User: What is the target?

Model: A CesD/SycD/LcrH family type III secretion system chaperone from Comamonadaceae, possibly just one domain of it.

User: These are the sequences.

Target: MTQAATSRTQSVAGNDFAQAYFSGVGQLEASRRFTAEQLEVIYAMGYADMNQRKWDSALRIFSFLALYGATRRHYLAGLATCLQMLGRWDEAIDIWSLILTLFDDSLEPMLQIVYCYLSAGRRELAVTRLQQLDQALGAQDALKLRVTALLEQLETAGK

Starting 64-residue minibinder: SESLFARMSKDEVEKLKEQGAMDISGLSNEEIVELKKNADEEDKQRIILGVLIKLRILLQKFFQ

In silico complex, binder last:
């Protein structure tokens, strides 16, 4: 037995602790007061508030879900979107960046960060991040057309 | 004085530290992404735990 072997074996099975946060088991003890079904209803309420452009109300709901629900992309994306629509762009960028680190299956948060930079008037940073996104995307990625179109748009607007 | 949520969030942060969370508090968002990209599997797991700590701290701001 060794520390390295234990660490490597524990890393495969040891992801149980981190996975608890993604499955909802490792949530705050107070979250046991809400069933998965109740959390789904609360999520639908937050989504409805977003559709009605009630960003402050939606922000409170998604903050609750992020704290009590599983660490899920939809909850964090709703939070980041509300911050973005409220003009709290640095805070939105922080959440989108955390989503990128936590979830490897989509680069959509990078595009949202670009939109945050553009909204904040930080065009140079937006173009830099958009170029990085373009380089990271495969040719078949659903985002590729949107990214290419946006780059073209920003290049012509610069004229 | 602290809300139940804030006290329980502190407990979760301590549990994450006990599990070996990396201290990423001095890193920018871009530095964290690059750190995870270049990390081996053990360090990726420690970075993820550190990000969960950062998330918990950020969420507390929305309850104050």
């Amino acid at each position: 037995m060794t520390q390295a072997a234990t660490s490597r074996t524990q890393s495969v099975a040891g992801n149980d602790f981190a996975q608890a946060y993604f499955s909802g088991v490792g949530q705050l003890e107070a979250s046991r007061r809400f069933t998965a079904e109740q959390l789904e209803v609360i999520y639908a309420m937050g989504y409805a508030d977003m559709n009605q452009r009630k960003w402050d109300s939606a922000l409170r709901i998604f903050s609750f879900l992020a704290l009590y629900g599983a660490t899920r992309r939809h909850y964090l994306a709703g939070l980041a979107t509300c911050l973005q629509m409220l003009g709290r762009w640095d805070e939105a960028i922080d959440i989108w960046s955390l989503i990128l680190t936590l979830f490897d299956d989509s680069l959509e948060p990078m595009l949202q960060i670009v939109y945050c930079y553009l909204s904040a008037g930080r065009r140079e940073l937006a173009v830099t991040r958009l170029q990085q996104l373009d380089q990271a995307l495969g040719a078949q990625d659903a985002l590729k057309l949107r990214v290419t179109a946006l780059l073209e748009q920003l290049e012509t607007a610069g004229k | 004085s602290e809300s139940l949520f804030a006290r329980m969030s502190k407990d979760e942060v301590e549990k994450l530290k006990e599990q070996g969370a990396m201290d990423i508090s001095g890193l920018s968002n871009e530095e964290i992404v690059e750190l995870k990209k270049n990390a081996d599997e053990e360090d990726k797991q420690r970075i993820i735990l550190g990000v969960l700590i950062k998330l918990r701290i950020l969420l507390q701001k929305f309850f104050q």

Where is the site?

Model: On a largely helical surface, where greasy target residues such as F17, Y21, L67 and L98 accompany charged ones such as D94 and R129. Every structure and outcome here is computed, and no binding has been measured.

User: In the first round, would K36G, L49M and F63M be a gain or a loss for binding?

Model: A large predicted loss, leaving no reliable pose. Glycine removes helix 2's salt bridge to target D104 and may loosen the helix. L49, in helix 3, met target A18, and the loop residue F63 met target S63 and L67. Blame cannot be divided.

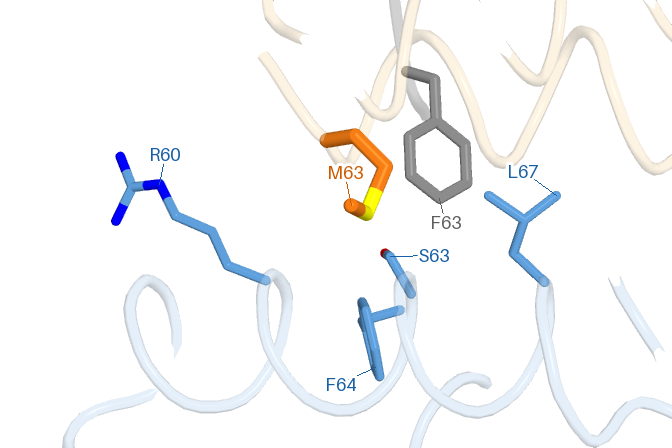
F63M near target S63, F64 and L67, with old side chains gray, new ones orange and target residues blue. Each close-up shows one of several predicted models, with close polar atoms joined by dashes; the text goes by what most predictions agree on, which may be fewer bonds.

User: Is the K54H, L58A variant an upgrade or a downgrade?

Model: A steep predicted downgrade, with no dependable placement. These helix 3 residues rested against target L98 and I95, respectively. Shorter side chains may leave that greasy patch uncovered.

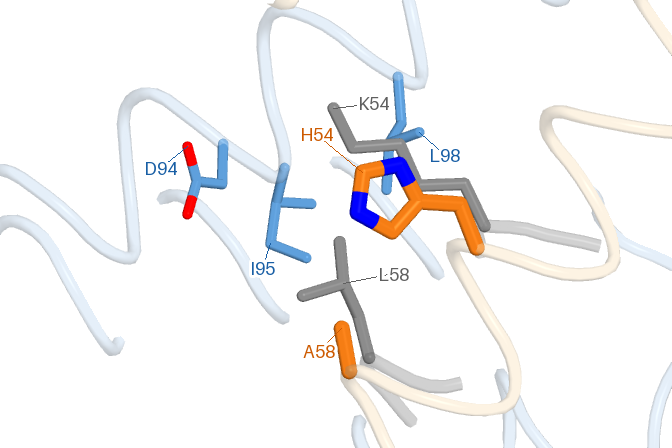
L58A and K54H beside target D94, I95 and L98.

User: Should M8R and E42I go into affinity maturation?

Model: No; they seem to undermine predicted binding badly, and the pose becomes uncertain. M8, in helix 1, touched target A30, while E42, in helix 3, had no lasting partner. Arginine may fit poorly there, but neither replacement is isolated.

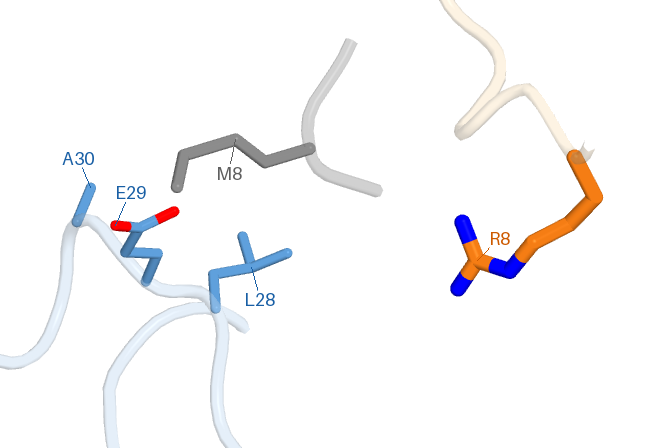
M8R laid onto the earlier pose, near target L28, E29 and A30.

User: Tell me whether the L16Q, E30D variant gains or loses affinity.

Model: It loses much predicted affinity and has no convincing pose. Glutamine puts a polar group where helix 1 met the rings of target F17 and Y21, a plausible cost. Aspartate shortens helix 2's salt-bridge partner for target R129 but keeps its charge.

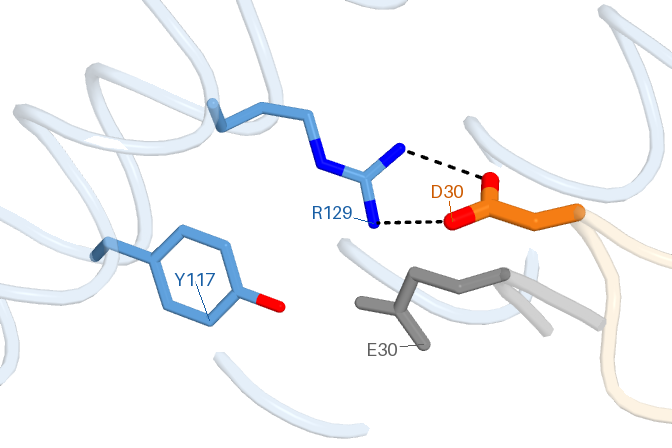
E30D beside target Y117 and R129.

User: Explain how V33I and L59D change binding.

Model: They severely erode predicted binding, leaving the placement unresolved. V33, in helix 2, only grazed target S97 and T101. Binder L59, in helix 3, nestled against target A66 and L67, where burying a charge is probably costly.

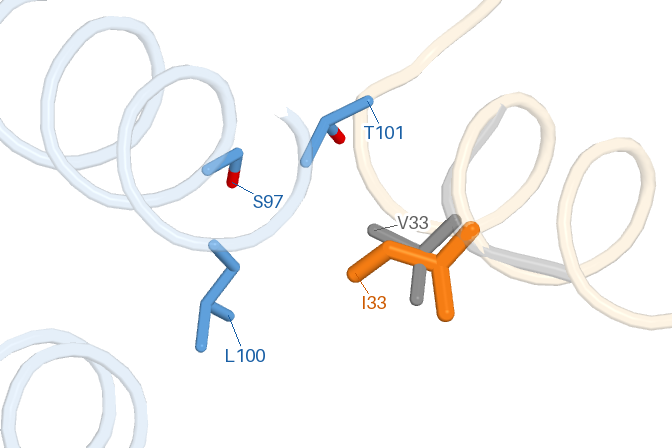
V33I laid onto the earlier pose, near target S97, L100 and T101.

User: Would L4Q with E30D be a gain or a loss?

Model: A predicted gain, making this the running best. Position 4, in helix 1, has no regular partner either way, and D30 keeps the bridge to target R129. Binder K15 and L52 pick up target F17 and T71, while F63 loses target L67. The cause is unclear, but E30D's presence here points to L16Q as the earlier problem.

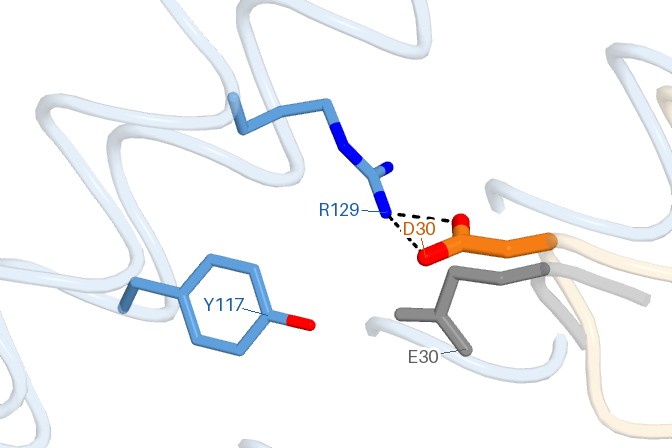
E30D with target R129 and Y117.

User: On that running best, is D30M with Q45S an upgrade or a downgrade?

Model: A predicted downgrade. Methionine trades the salt bridge with target R129 for contact with target M110. In helix 3, serine settles against target N15, which glutamine only brushed. The lost charge pair is the likelier cost.

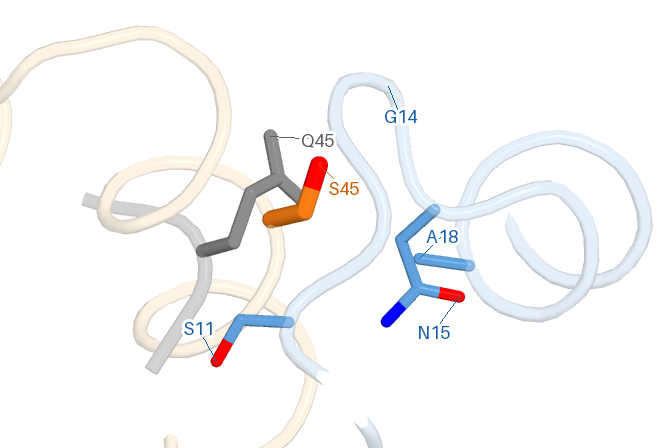
Q45S near target G14, N15 and A18.

User: Should E12D and I57K be carried forward?

Model: No; they seem to weaken predicted binding. In helix 1, the shorter D12 keeps target L28 but loses target Y21. Position 57, in helix 3, has no steady partner before or after. The binder shifts, and its F5, K15 and L16 each give up an aromatic partner, which may explain the decline.

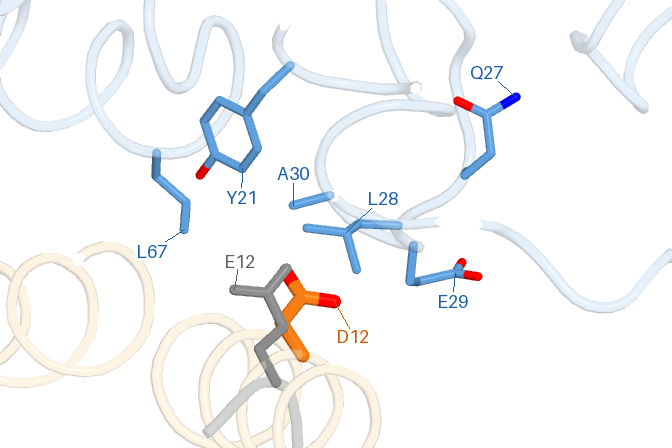
E12D near target Y21, L28 and A30.

User: Does the L16F, L59V variant gain or lose affinity?

Model: Neither; predicted affinity is about unchanged, so the running best stands. F16 still meets target F17 and Y21, while V59 keeps target A66 and L67 and adds target S63. Both positions appear to accept other hydrophobic shapes.

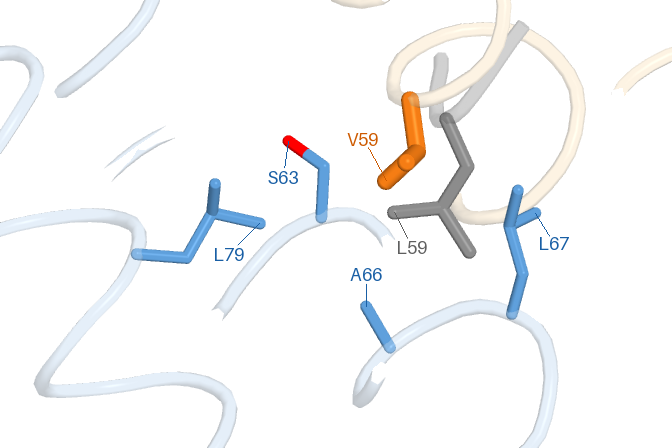
L59V among target S63, A66, L67 and L79.

User: How do I47L and L52F change binding?

Model: They sharply erode predicted binding. In helix 3, L47 gains a contact with target F17, while F52 keeps target Y21 and swaps target T71 for V25 and L28. Binder K15 and L16 lose target F17 and Y21, respectively. The larger ring may crowd out helix 1, though I47L could contribute.

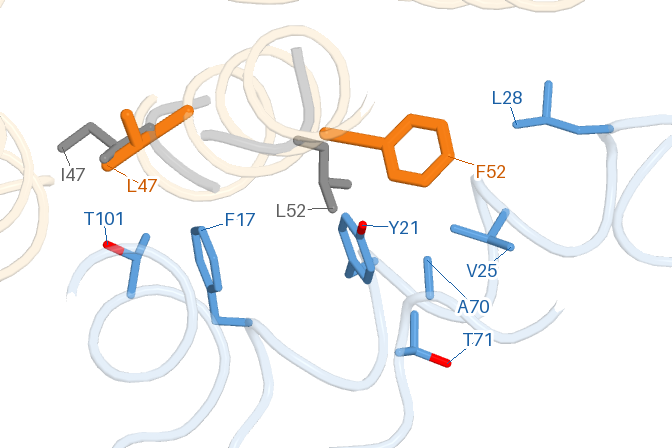
L52F and I47L near target F17, Y21, V25 and L28.

User: Would S9F, E12D and V33I be a gain or a loss?

Model: A predicted gain, and all three enter the running best. In helix 1, F9 lies against target L67, which serine hardly reached, and D12 again keeps target L28 but loses Y21. I33 finds target L100. The pose shifts, moving binder L16 from target F17 and Y21 to L28. Added hydrophobic contact may help, and F9 is a candidate because the other replacements also appeared in losing variants.

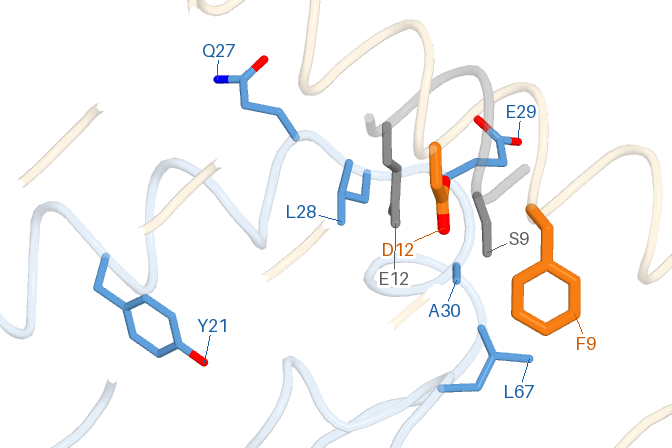
E12D and S9F near target Y21, L28 and L67.

User: Is the Q19V, L52Q, L58D variant an upgrade or a downgrade?

Model: Neither; a predicted sideways move, and it is not kept. Position 19, in helix 1, still just skims target Q27. Q52 retains target V25 but loses Y21 and T71. D58 replaces a loosely touching leucine and brings a like charge near target D94. New contacts from binder M8 and D12 to target E29 may compensate.

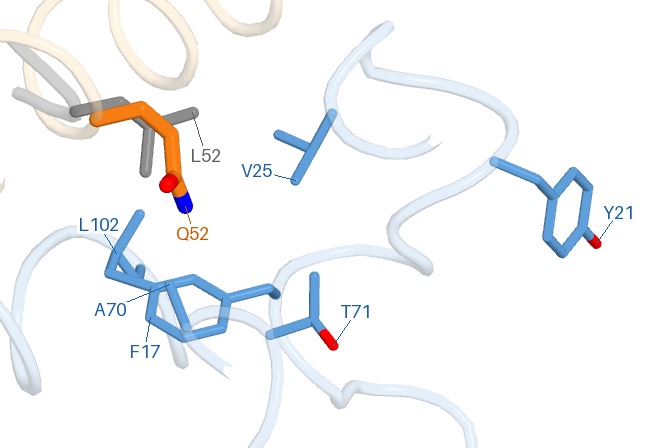
L52Q near target Y21, V25 and T71.

User: Should L16K and K54T go into affinity maturation?

Model: No; they seem to undermine predicted binding severely, with no trustworthy pose. L16 covered target L28, and K54 lay along target L98. Charging one greasy contact and shortening the side chain at the other could each hurt.

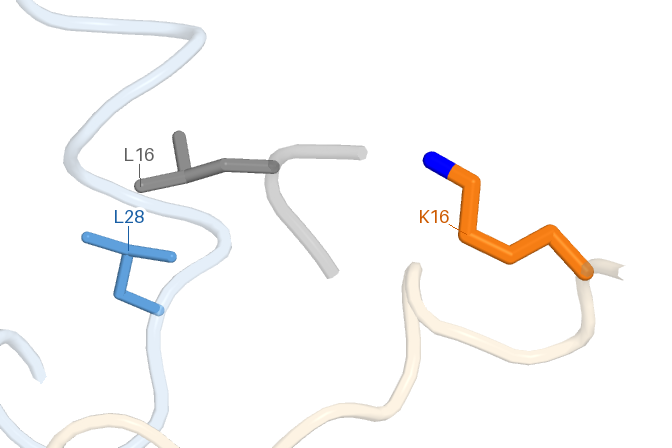
L16K laid onto the earlier pose, beside target L28.

User: Tell me whether M8D with V51I gains or loses affinity.

Model: Neither; predicted affinity holds about level, and the running best stays. D8 gives up target A30 and L67 but forms a salt bridge with target R33 and a hydrogen bond to target Y68. In helix 3, I51 keeps target T101 and L102 but loses L98. Helix 2's polar links to target D94 and D104 disappear, perhaps cancelling any benefit.

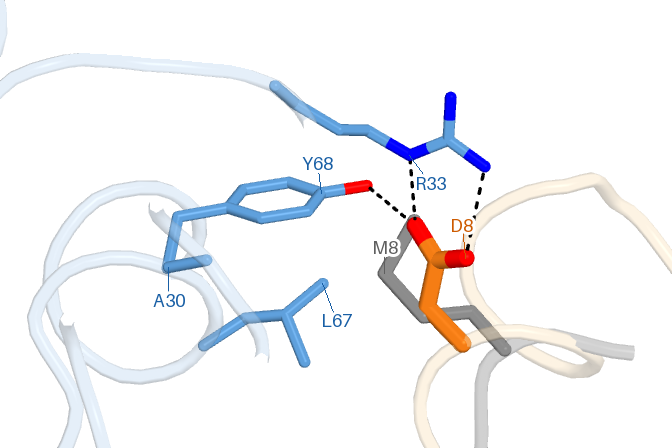
M8D near target A30, R33, L67 and Y68.

User: Explain how Q4P and I53V change binding.

Model: They boost predicted binding and join the running best. Neither position, in helices 1 and 3, holds the target steadily before or after, so any effect looks indirect. Binder K15 and Q19 gain target Q27, and K36 hydrogen-bonds to target T101, while F5, N29 and I33 each shed a contact.

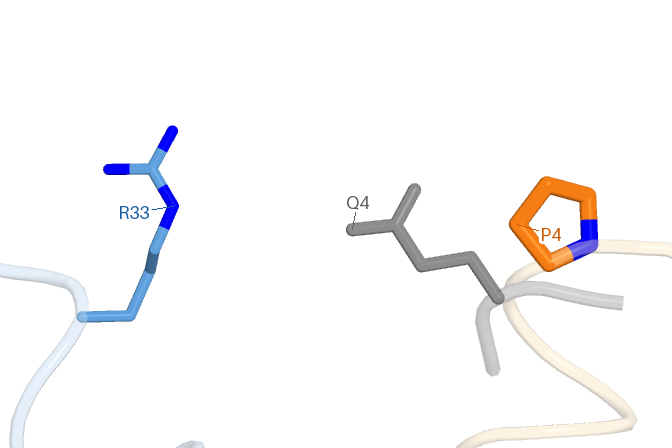
Q4P with target R33.

User: Would D12V, I48F and L58K be a gain or a loss?

Model: A large predicted loss. V12 still touches target L28. In helix 3, I48 sat among target F17, A20 and Y21, whereas F48 meets target L102. K58 leaves target E91 and I95 for L98 and a salt bridge with D94. The binder shifts and loses its hold on target Q27, possibly because the ring fits poorly.

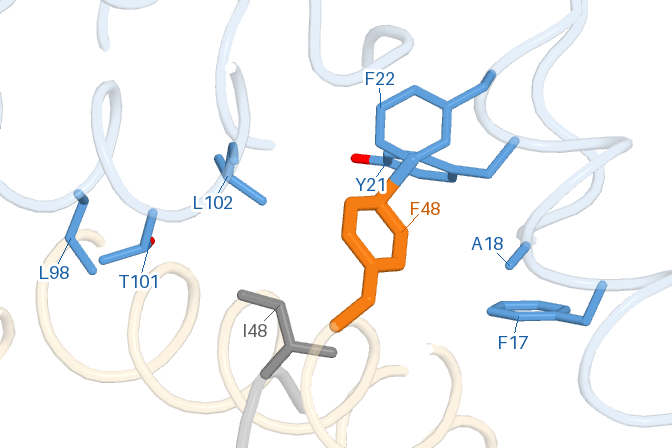
I48F near target F17, Y21 and L102.

User: Is I48F with L52M an upgrade or a downgrade?

Model: A major predicted downgrade. Both new side chains meet target V25 and L102, abandoning target Y21. The pose moves, and binder N29 loses its hydrogen bond to target D94. The repeated result suggests that position 48 dislikes a ring, although I48F never appears alone.

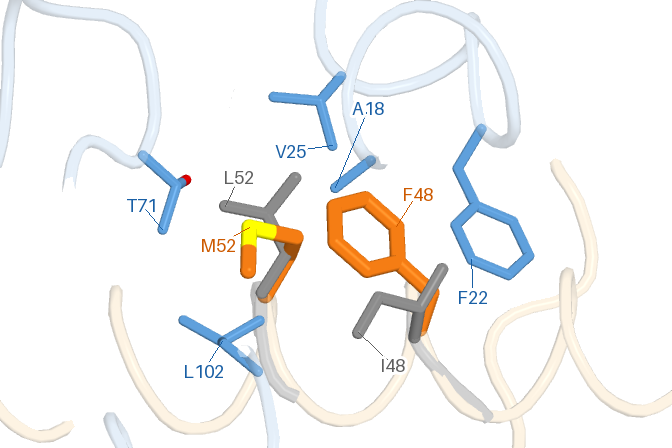
I48F and L52M near target F22, V25 and L102, with the old binder laid onto the new pose.

User: Which design is best overall?

Model: The running best from round 15, predicted to bind far better than the start, with a confident interface. Relative to the start, it carries L4P, S9F, E12D, E30D, V33I and I53V.

Final sequence: SESPFARMFKDDVEKLKEQGAMDISGLSNDEIIELKKNADEEDKQRIILGVLVKLRILLQKFFQ

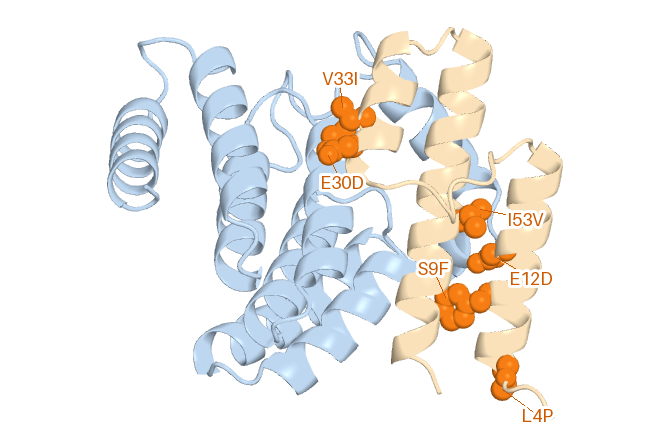
The final complex, with the target pale blue, the binder pale orange and changed side chains as orange spheres.

User: What does this target want from a binder?

Model: The predictions favor a hydrophobic face with polar anchors, though every round combines replacements, so individual preferences are inferred. On helix 3, they favor isoleucine at 48 and leucine at 52 against target Y21 and its neighbors, and leucine or valine at 59 against target A66 and L67. Binder F62 and F63 extend that face around target S63. On helix 1, they favor phenylalanine at 9 against target L67 and a hydrophobe at 16 against target L28.

They also favor an acid at 30 for target R129. The best model pairs binder K44, K54 and K61 with target D16, D94 and E91, and hydrogen-bonds binder N29 and K36 to target D94 and T101.

The predictions discourage phenylalanine at 48 or 52, polar side chains at 16, aspartate at 59, arginine at 8, and shortening K36 or K54.